Side-chain changes in a minibinder against a Pseudomonadales globin domain-containing protein

Target, a globin domain-containing protein from Pseudomonadales: MNHSELINLSLEQAVAALGDPTDPVFELMYTRHPELKEFLREDNSWQNYMIQEILQNLMAMSEDPSVALAIIRDMTQHHQMIGITAETFKGLYQALLDTIVPVLSGPLRDEMVTLWQDTINRINHSVDSAF

Starting minibinder: MLTKEELKEMFAQFLEKSDKVIEAALPVKDDDDLSKKDKRERIIDLFEDGFPYRVEFLKIFRRYSRDRSDERRRRRRRR

Folding the sequences together gives this model.
Amino acid sequence: MNHSELINLSLEQAVAALGDPTDPVFELMYTRHPELKEFLREDNSWQNYMIQEILQNLMAMSEDPSVALAIIRDMTQHHQMIGITAETFKGLYQALLDTIVPVLSGPLRDEMVTLWQDTINRINHSVDSAF
Amino acid sequence: MLTKEELKEMFAQFLEKSDKVIEAALPVKDDDDLSKKDKRERIIDLFEDGFPYRVEFLKIFRRYSRDRSDERRRRRRRR
């Protein structure tokens, strides 16, 4: 099974177990980075847009990393302008991983987990050079 | 459906829109009359106006890549 198919399988399992992961991911983020609560608004739909964007980027990394990484570098510029540190930015990918990995199962589980970790490591290296 | 050149043009437009959002944010960032909280809120508002276009571009890019993969598999099944 190629990387794109592994990511898709992992997302199918995550949706089946969790539905929309936005709330559990941001609950972890606020626990680990309580200063982020200053970004809360009356309408927090931006949280779902951020989750959609990072999920699409993770899937795009399996298809063409150069386009995905260019969009990630654009995201880092925007976050840097509002005072988000590189460590906090990377923390969102870690919180997503920590939310999804526990619900993965089956004979391909270790391959899916390894692919998620490798993909996030590649993203984190690009983030570190953009900040 | 999309050609490589059409996708390349869409990506250039994506980068141009991102540059314009940053350009709009710089005067807010540099405004000494605004509090730190006010700067952040205005800059976030500018970014939220542009946020959906990044998601939509990524969806289009992924569809383009999937269609190329499916076409290659169909060609390998023929001769």

All structures and binding changes described here are computational predictions, not experimental observations.

Step 1. With alanine in place of Gly50 in binder helix 2, predicted binding parallels that of the starting design. Alanine generally suits a helix better than glycine, but neither design can be placed reliably on the target. The starting design remains the parent, the best design so far and the basis for the next change.

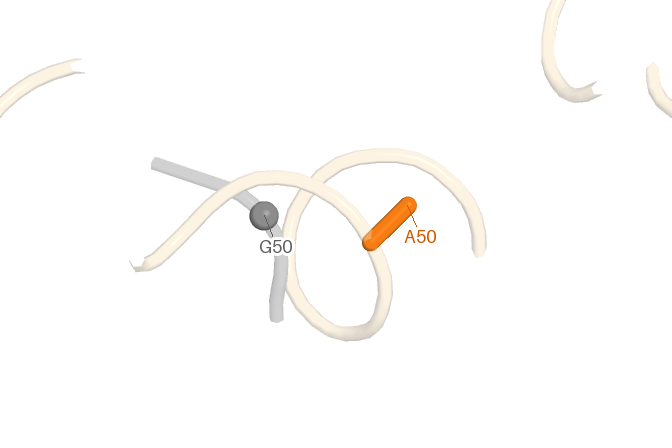
Alanine (orange) in place of Gly50 (gray), with no target residue (blue in the close-ups) near enough to be drawn. Dashes in these pictures mark polar contacts in a single prediction; the discussion ignores those that don't recur across predictions.

Step 2. Phenylalanine in place of Leu15 gives a variant predicted to bind better. The binder now adopts a defined position, with this helix 1 ring against target Ala70 and Asp74. The broader side chain probably supplies packing that leucine could not. This variant becomes the parent.

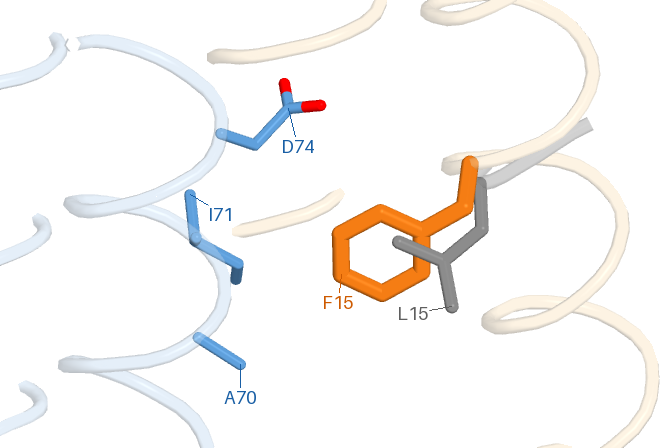
Phenylalanine in place of Leu15, with target Ala70, Ile71 and Asp74.

Step 3. Threonine in place of Phe51 is modelled as a strongly affinity-reducing change. In the parent, this helix 2 ring rests against target Trp46, Tyr49 and Met50; with threonine, no reliable complex emerges. A small, polar side chain is probably unable to cover this aromatic and hydrophobic patch. The binder keeps Phe51.

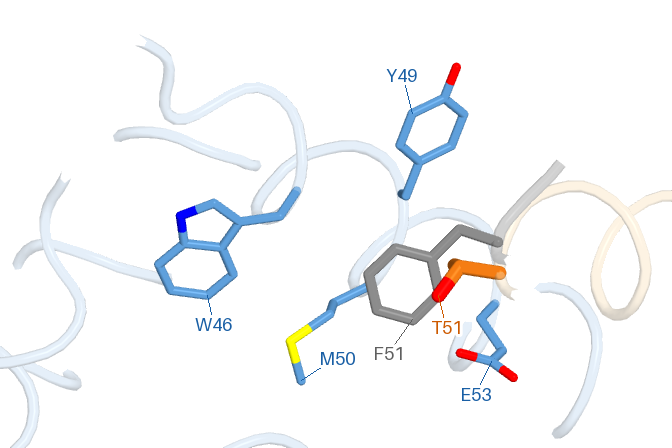
Threonine in place of Phe51, with target Trp46, Tyr49, Met50 and Glu53.

Step 4. Once phenylalanine is introduced in place of Lys29 and threonine in place of Arg62, the predicted interaction weakens sharply. In the parent, Lys29 of helix 1 lies against target Met81. Arg62 of helix 2 hydrogen-bonds to target Gln56, forms a salt bridge with target Glu63, and lies along target Met59 and Ala60. The variant has no dependable placement. Threonine is probably too short to replace arginine and lacks its charge, but either change could be responsible. Neither is kept.

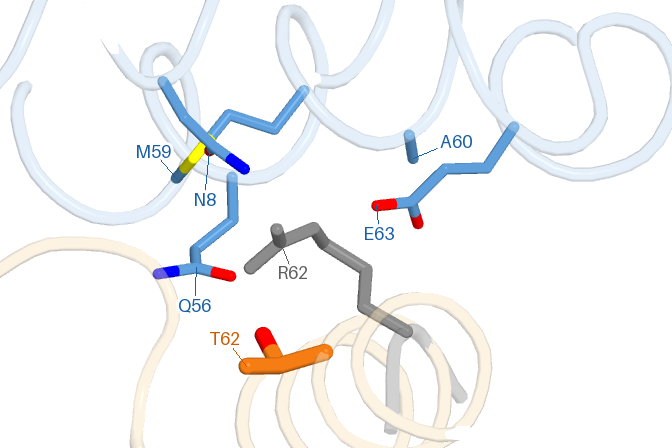
Threonine in place of Arg62, overlaid on the parent's pose, with target Gln56, Met59, Ala60 and Glu63.

Step 5. With leucine in place of Phe47, the variant outperforms the parent in predicted binding. The helix 2 phenylalanine touched target His78 and Met81, whereas leucine retains only His78, and binder Val21 loses its contact with that histidine. These losses do not explain the gain. Leu47 is carried forward.

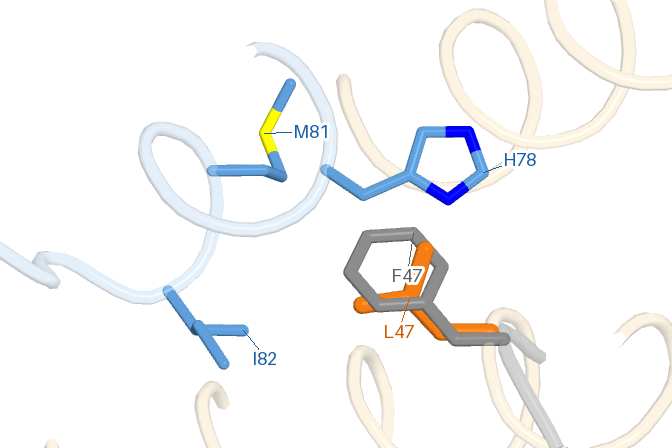
Leucine in place of Phe47, with target His78, Met81 and Ile82.

Step 6. Leucine in place of Phe15 and glutamine in place of Arg62 give a variant expected to bind far worse, and its position on the target is uncertain. The first change undoes step 2, removing the ring from target Ala70 and Asp74. The second removes the charge that paired with target Glu63. Both plausibly contribute, and the parent stands.

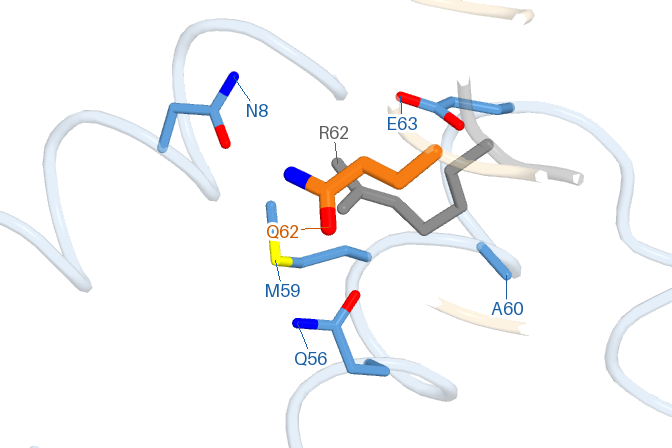
Glutamine in place of Arg62, with target Gln56, Met59, Ala60 and Glu63.

Step 7. Glycine in place of Glu41 together with lysine in place of Leu47 greatly reduces predicted affinity. In the parent's helix 2, Glu41 only grazes target Arg41, and Leu47 rests on target His78. The variant yields no credible complex. Lysine may bring charge into a site suited to nonpolar packing, while glycine removes an acid and may loosen the helix. These effects cannot be separated, and both changes are dropped.

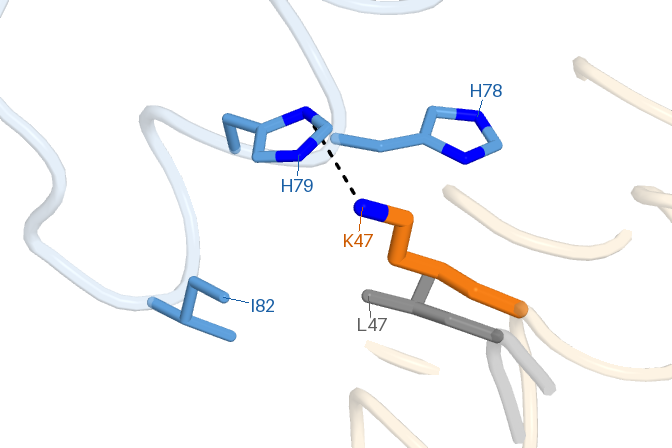
Lysine in place of Leu47, with target His78, His79 and Ile82.

Step 8. Once leucine is introduced in place of Pro52, the modelled interaction becomes much weaker. The proline sits within helix 2 against target Tyr49, and the variant cannot be positioned reliably. Proline may give the helix a local shape that suits this surface, or a larger side chain may fit poorly. The parent keeps Pro52.

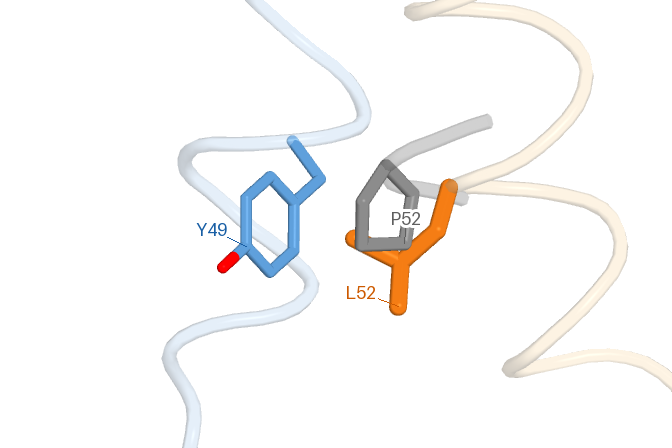
Leucine in place of Pro52, with target Tyr49.

Step 9. With alanine in place of Ile43 and leucine in place of Arg62, predicted binding falls far below the parent's, and no clear binding mode remains. Ile43 of helix 2 touched target Met81 and Ile82, which alanine is probably too small to reach. Leucine cannot reproduce the arginine's polar bonds to target Gln56 and Glu63. Neither change is tested alone, and neither is kept.

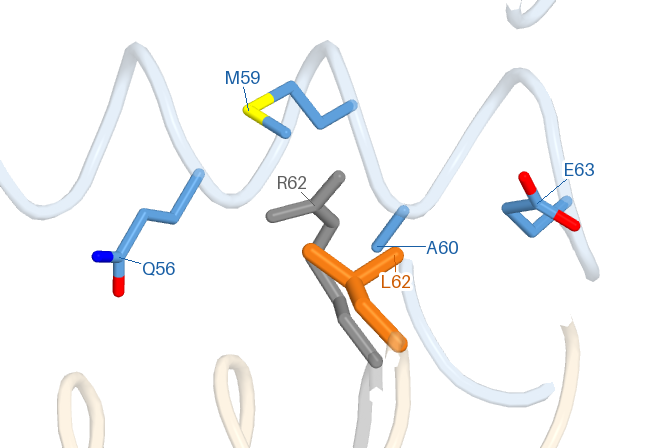
Leucine in place of Arg62, with target Gln56, Met59, Ala60 and Glu63.

Step 10. Lysine in place of Glu41 gives a variant predicted to bind far worse. Although the glutamate makes only marginal contact with target Arg41, reversing its charge leaves the binder without a trustworthy placement. Repulsion from that arginine is a plausible cause, since charges interact beyond touching distance. The parent keeps Glu41.

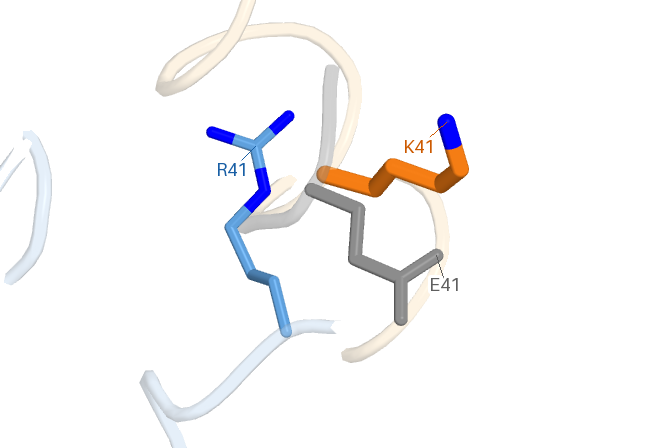
Lysine in place of binder Glu41, with target Arg41.

Step 11. Leucine in place of Ile22 and phenylalanine in place of Ile44 are together computed to enhance affinity. On helix 1, Leu22 keeps the contacts with target His78 and Met81 and adds Gln77. On helix 2, Phe44 keeps those with target Phe39, Arg41 and Ile82 and also reaches Trp46. Binder Arg40 and Leu47 gain contact with target Ile82. Fuller packing probably underlies the gain, though neither change can be credited alone. Both are carried forward.

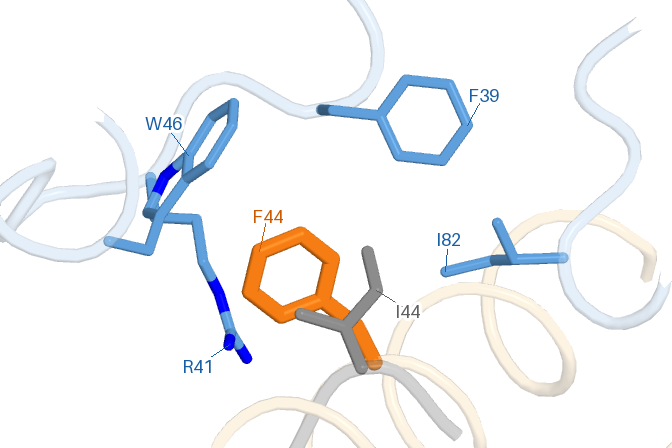
Phenylalanine in place of Ile44, with target Phe39, Arg41, Trp46 and Ile82.

Step 12. Once histidine is introduced in place of Ser18, the predicted interaction weakens greatly. The helix 1 serine hydrogen-bonds to target Asp74 and His78. Histidine keeps these bonds, adds another to target Gln77 and presses against the same residues. Elsewhere, however, binder Phe15 loses target Ala70, and binder Arg40 and Phe44 lose target Ile82. The bulkier ring may wedge the surfaces apart, outweighing its local gains. The binder keeps Ser18.

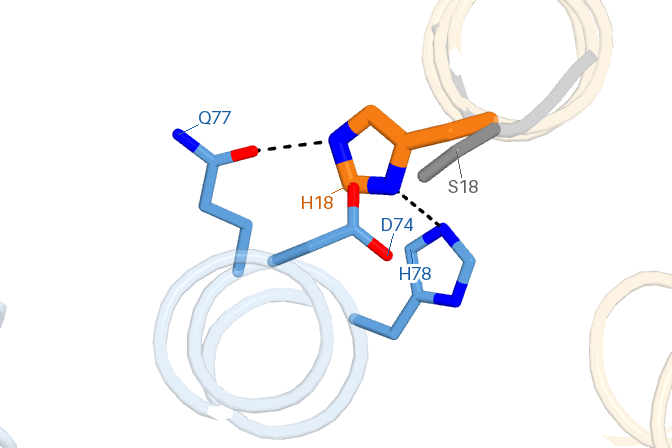
Histidine in place of Ser18, with target Asp74, Gln77 and His78.

Step 13. With aspartate in place of Glu41, predicted binding roughly matches the parent's. Either acid only brushes target Arg41, and a new contact between binder Arg54 and target Met75 brings no evident benefit. Taken with step 10, this suggests that charge matters more here than length. The parent is unchanged.

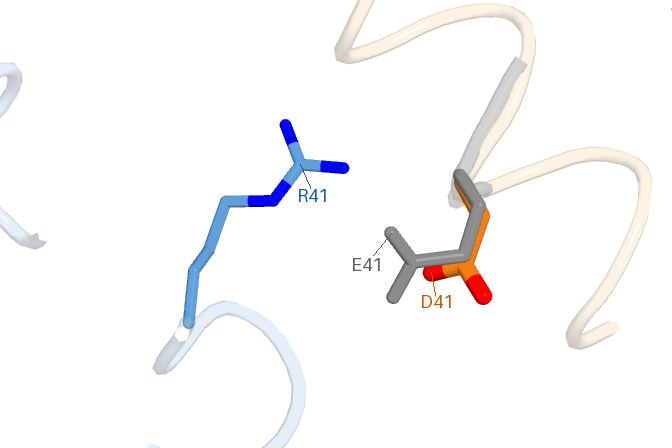
Aspartate in place of binder Glu41, with target Arg41.

Step 14. Methionine in place of Phe11 and isoleucine in place of Leu58 give a variant expected to bind better. Met11 of helix 1 lies against target Val67, as the ring did. Ile58 of helix 2 retains target Glu53, Gln56 and Ile71 but loses Asn57. The contacts reveal neither why the pair helps nor which change matters. This variant becomes the parent.

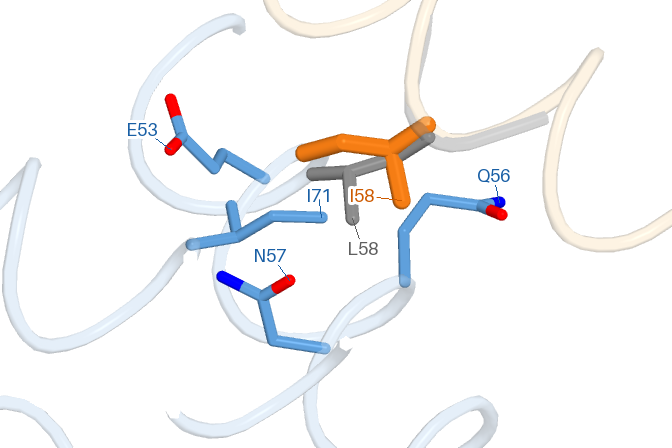
Isoleucine in place of Leu58, with target Glu53, Gln56, Asn57 and Ile71.

Step 15. Leucine in place of Lys29 and tyrosine in place of Phe61 are together modelled as about affinity-neutral. Leucine touches target Met81 as lysine did, while Tyr61 of helix 2 keeps target Val67 and loses Asp64. Binder Met11 gains target Ile71, and binder Arg66 forms a salt bridge with target Glu63. Binder Leu26, Leu47 and Arg62 lose packing against target Met81, Ile82 and Gln56, respectively. Gains and losses may cancel, and the parent stands.

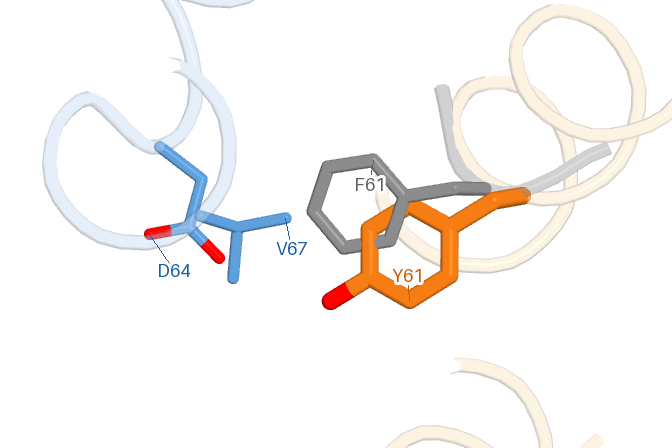
Tyrosine in place of Phe61, with target Asp64 and Val67.

Step 16. Once isoleucine is introduced in place of Phe51 and phenylalanine in place of Pro52, the computed interaction weakens severely. Both new residues touch target Tyr49, but binder position 51 loses target Trp46 and Met50. Among other shifts, binder Glu48 loses its salt bridge with target Arg41, and binder Phe14 moves from target Ile71 to Asp74. The result agrees with steps 3 and 8, so either change may contribute. Both are dropped.

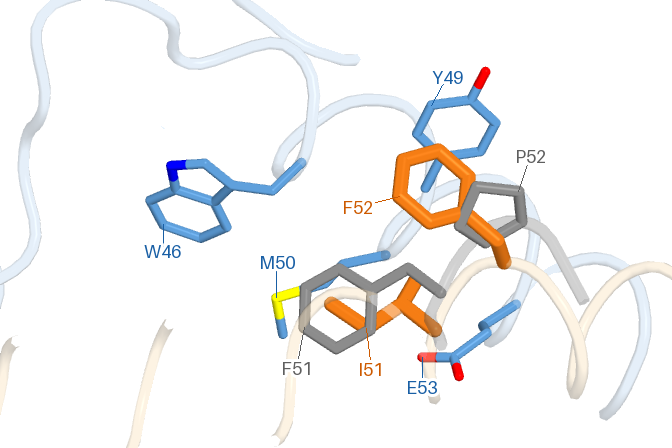
Isoleucine in place of Phe51 and phenylalanine in place of Pro52, with target Trp46, Tyr49, Met50 and Glu53.

Step 17. With histidine in place of Arg54, the variant underperforms the parent in predicted binding. The helix 2 arginine forms salt bridges with target Glu53 and Asp74, whereas the shorter, mostly neutral histidine only skims target Glu53 and His78. Binder Glu48 also loses target Trp46. New packing of binder Val21 against target His78 and binder Arg62 against target Glu63 apparently cannot offset the lost charge pairing. The parent keeps Arg54.

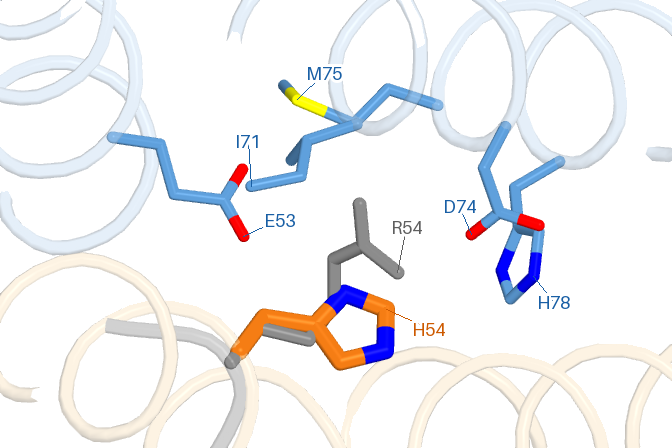
Histidine in place of Arg54, with target Glu53, Ile71, Asp74, Met75 and His78.

Step 18. Lysines in place of Arg40 and Pro52 give a variant predicted to bind far worse. Lys40 of helix 2 preserves the salt bridge with target Glu38 and the contact with target Phe39, but loses target Ile82. Binder Lys52 still touches target Tyr49, and binder Val21 and Arg54 gain target His78 and Met75, respectively. These modest shifts hardly explain so large a drop. Step 8 makes the loss of proline a suspect, without excluding the other change. Neither is kept.

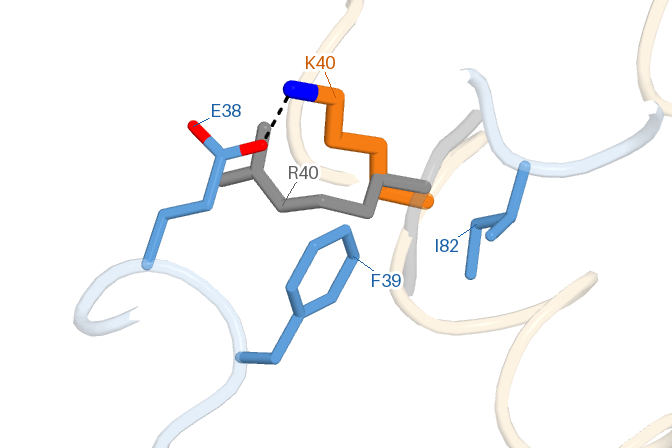
Lysine in place of Arg40, with target Glu38, Phe39 and Ile82.

The best design overall comes from step 14 and differs from the start by Met11, Phe15, Leu22, Phe44, Leu47 and Ile58. It is predicted to bind far better than the starting design, with a confidently modelled interface.

Final minibinder: MLTKEELKEMMAQFFEKSDKVLEAALPVKDDDDLSKKDKRERIFDLLEDGFPYRVEFIKIFRRYSRDRSDERRRRRRRR

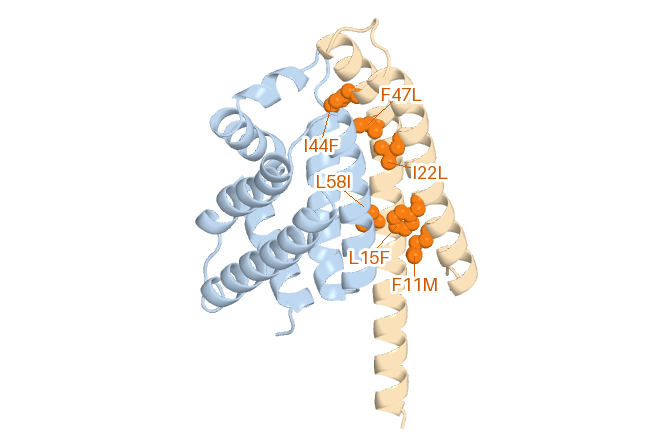
The final complex, with the target in pale blue, the binder in pale orange and the side chains that differ from the start as orange spheres.

Against this target, the predictions favor nonpolar packing from both binder helices. Single changes support phenylalanine at binder position 15 against target Ala70, Ile71 and Asp74, phenylalanine at 51 against target Trp46, Tyr49 and Met50, and leucine over phenylalanine at 47 beside target His78 and Ile82. Binder Leu22 with Phe44, and Met11 with Ile58, are supported only as pairs. Compact residues are preferred at binder position 18, where serine hydrogen-bonds to target Asp74 and His78, and at 52, where proline meets target Tyr49.

The predictions also favor complementary charge: an acid at binder position 41, which forms a salt bridge with target Arg41 in the final model, and arginine at 54 between target Glu53 and Asp74. Binder Arg62, facing target Gln56 and Glu63, appears worth keeping, although it is only ever replaced alongside another change. The changes they disfavor in the binder are added bulk at 18, positive charge at 41, and loss of the ring at 51, the proline at 52 or the arginine at 54.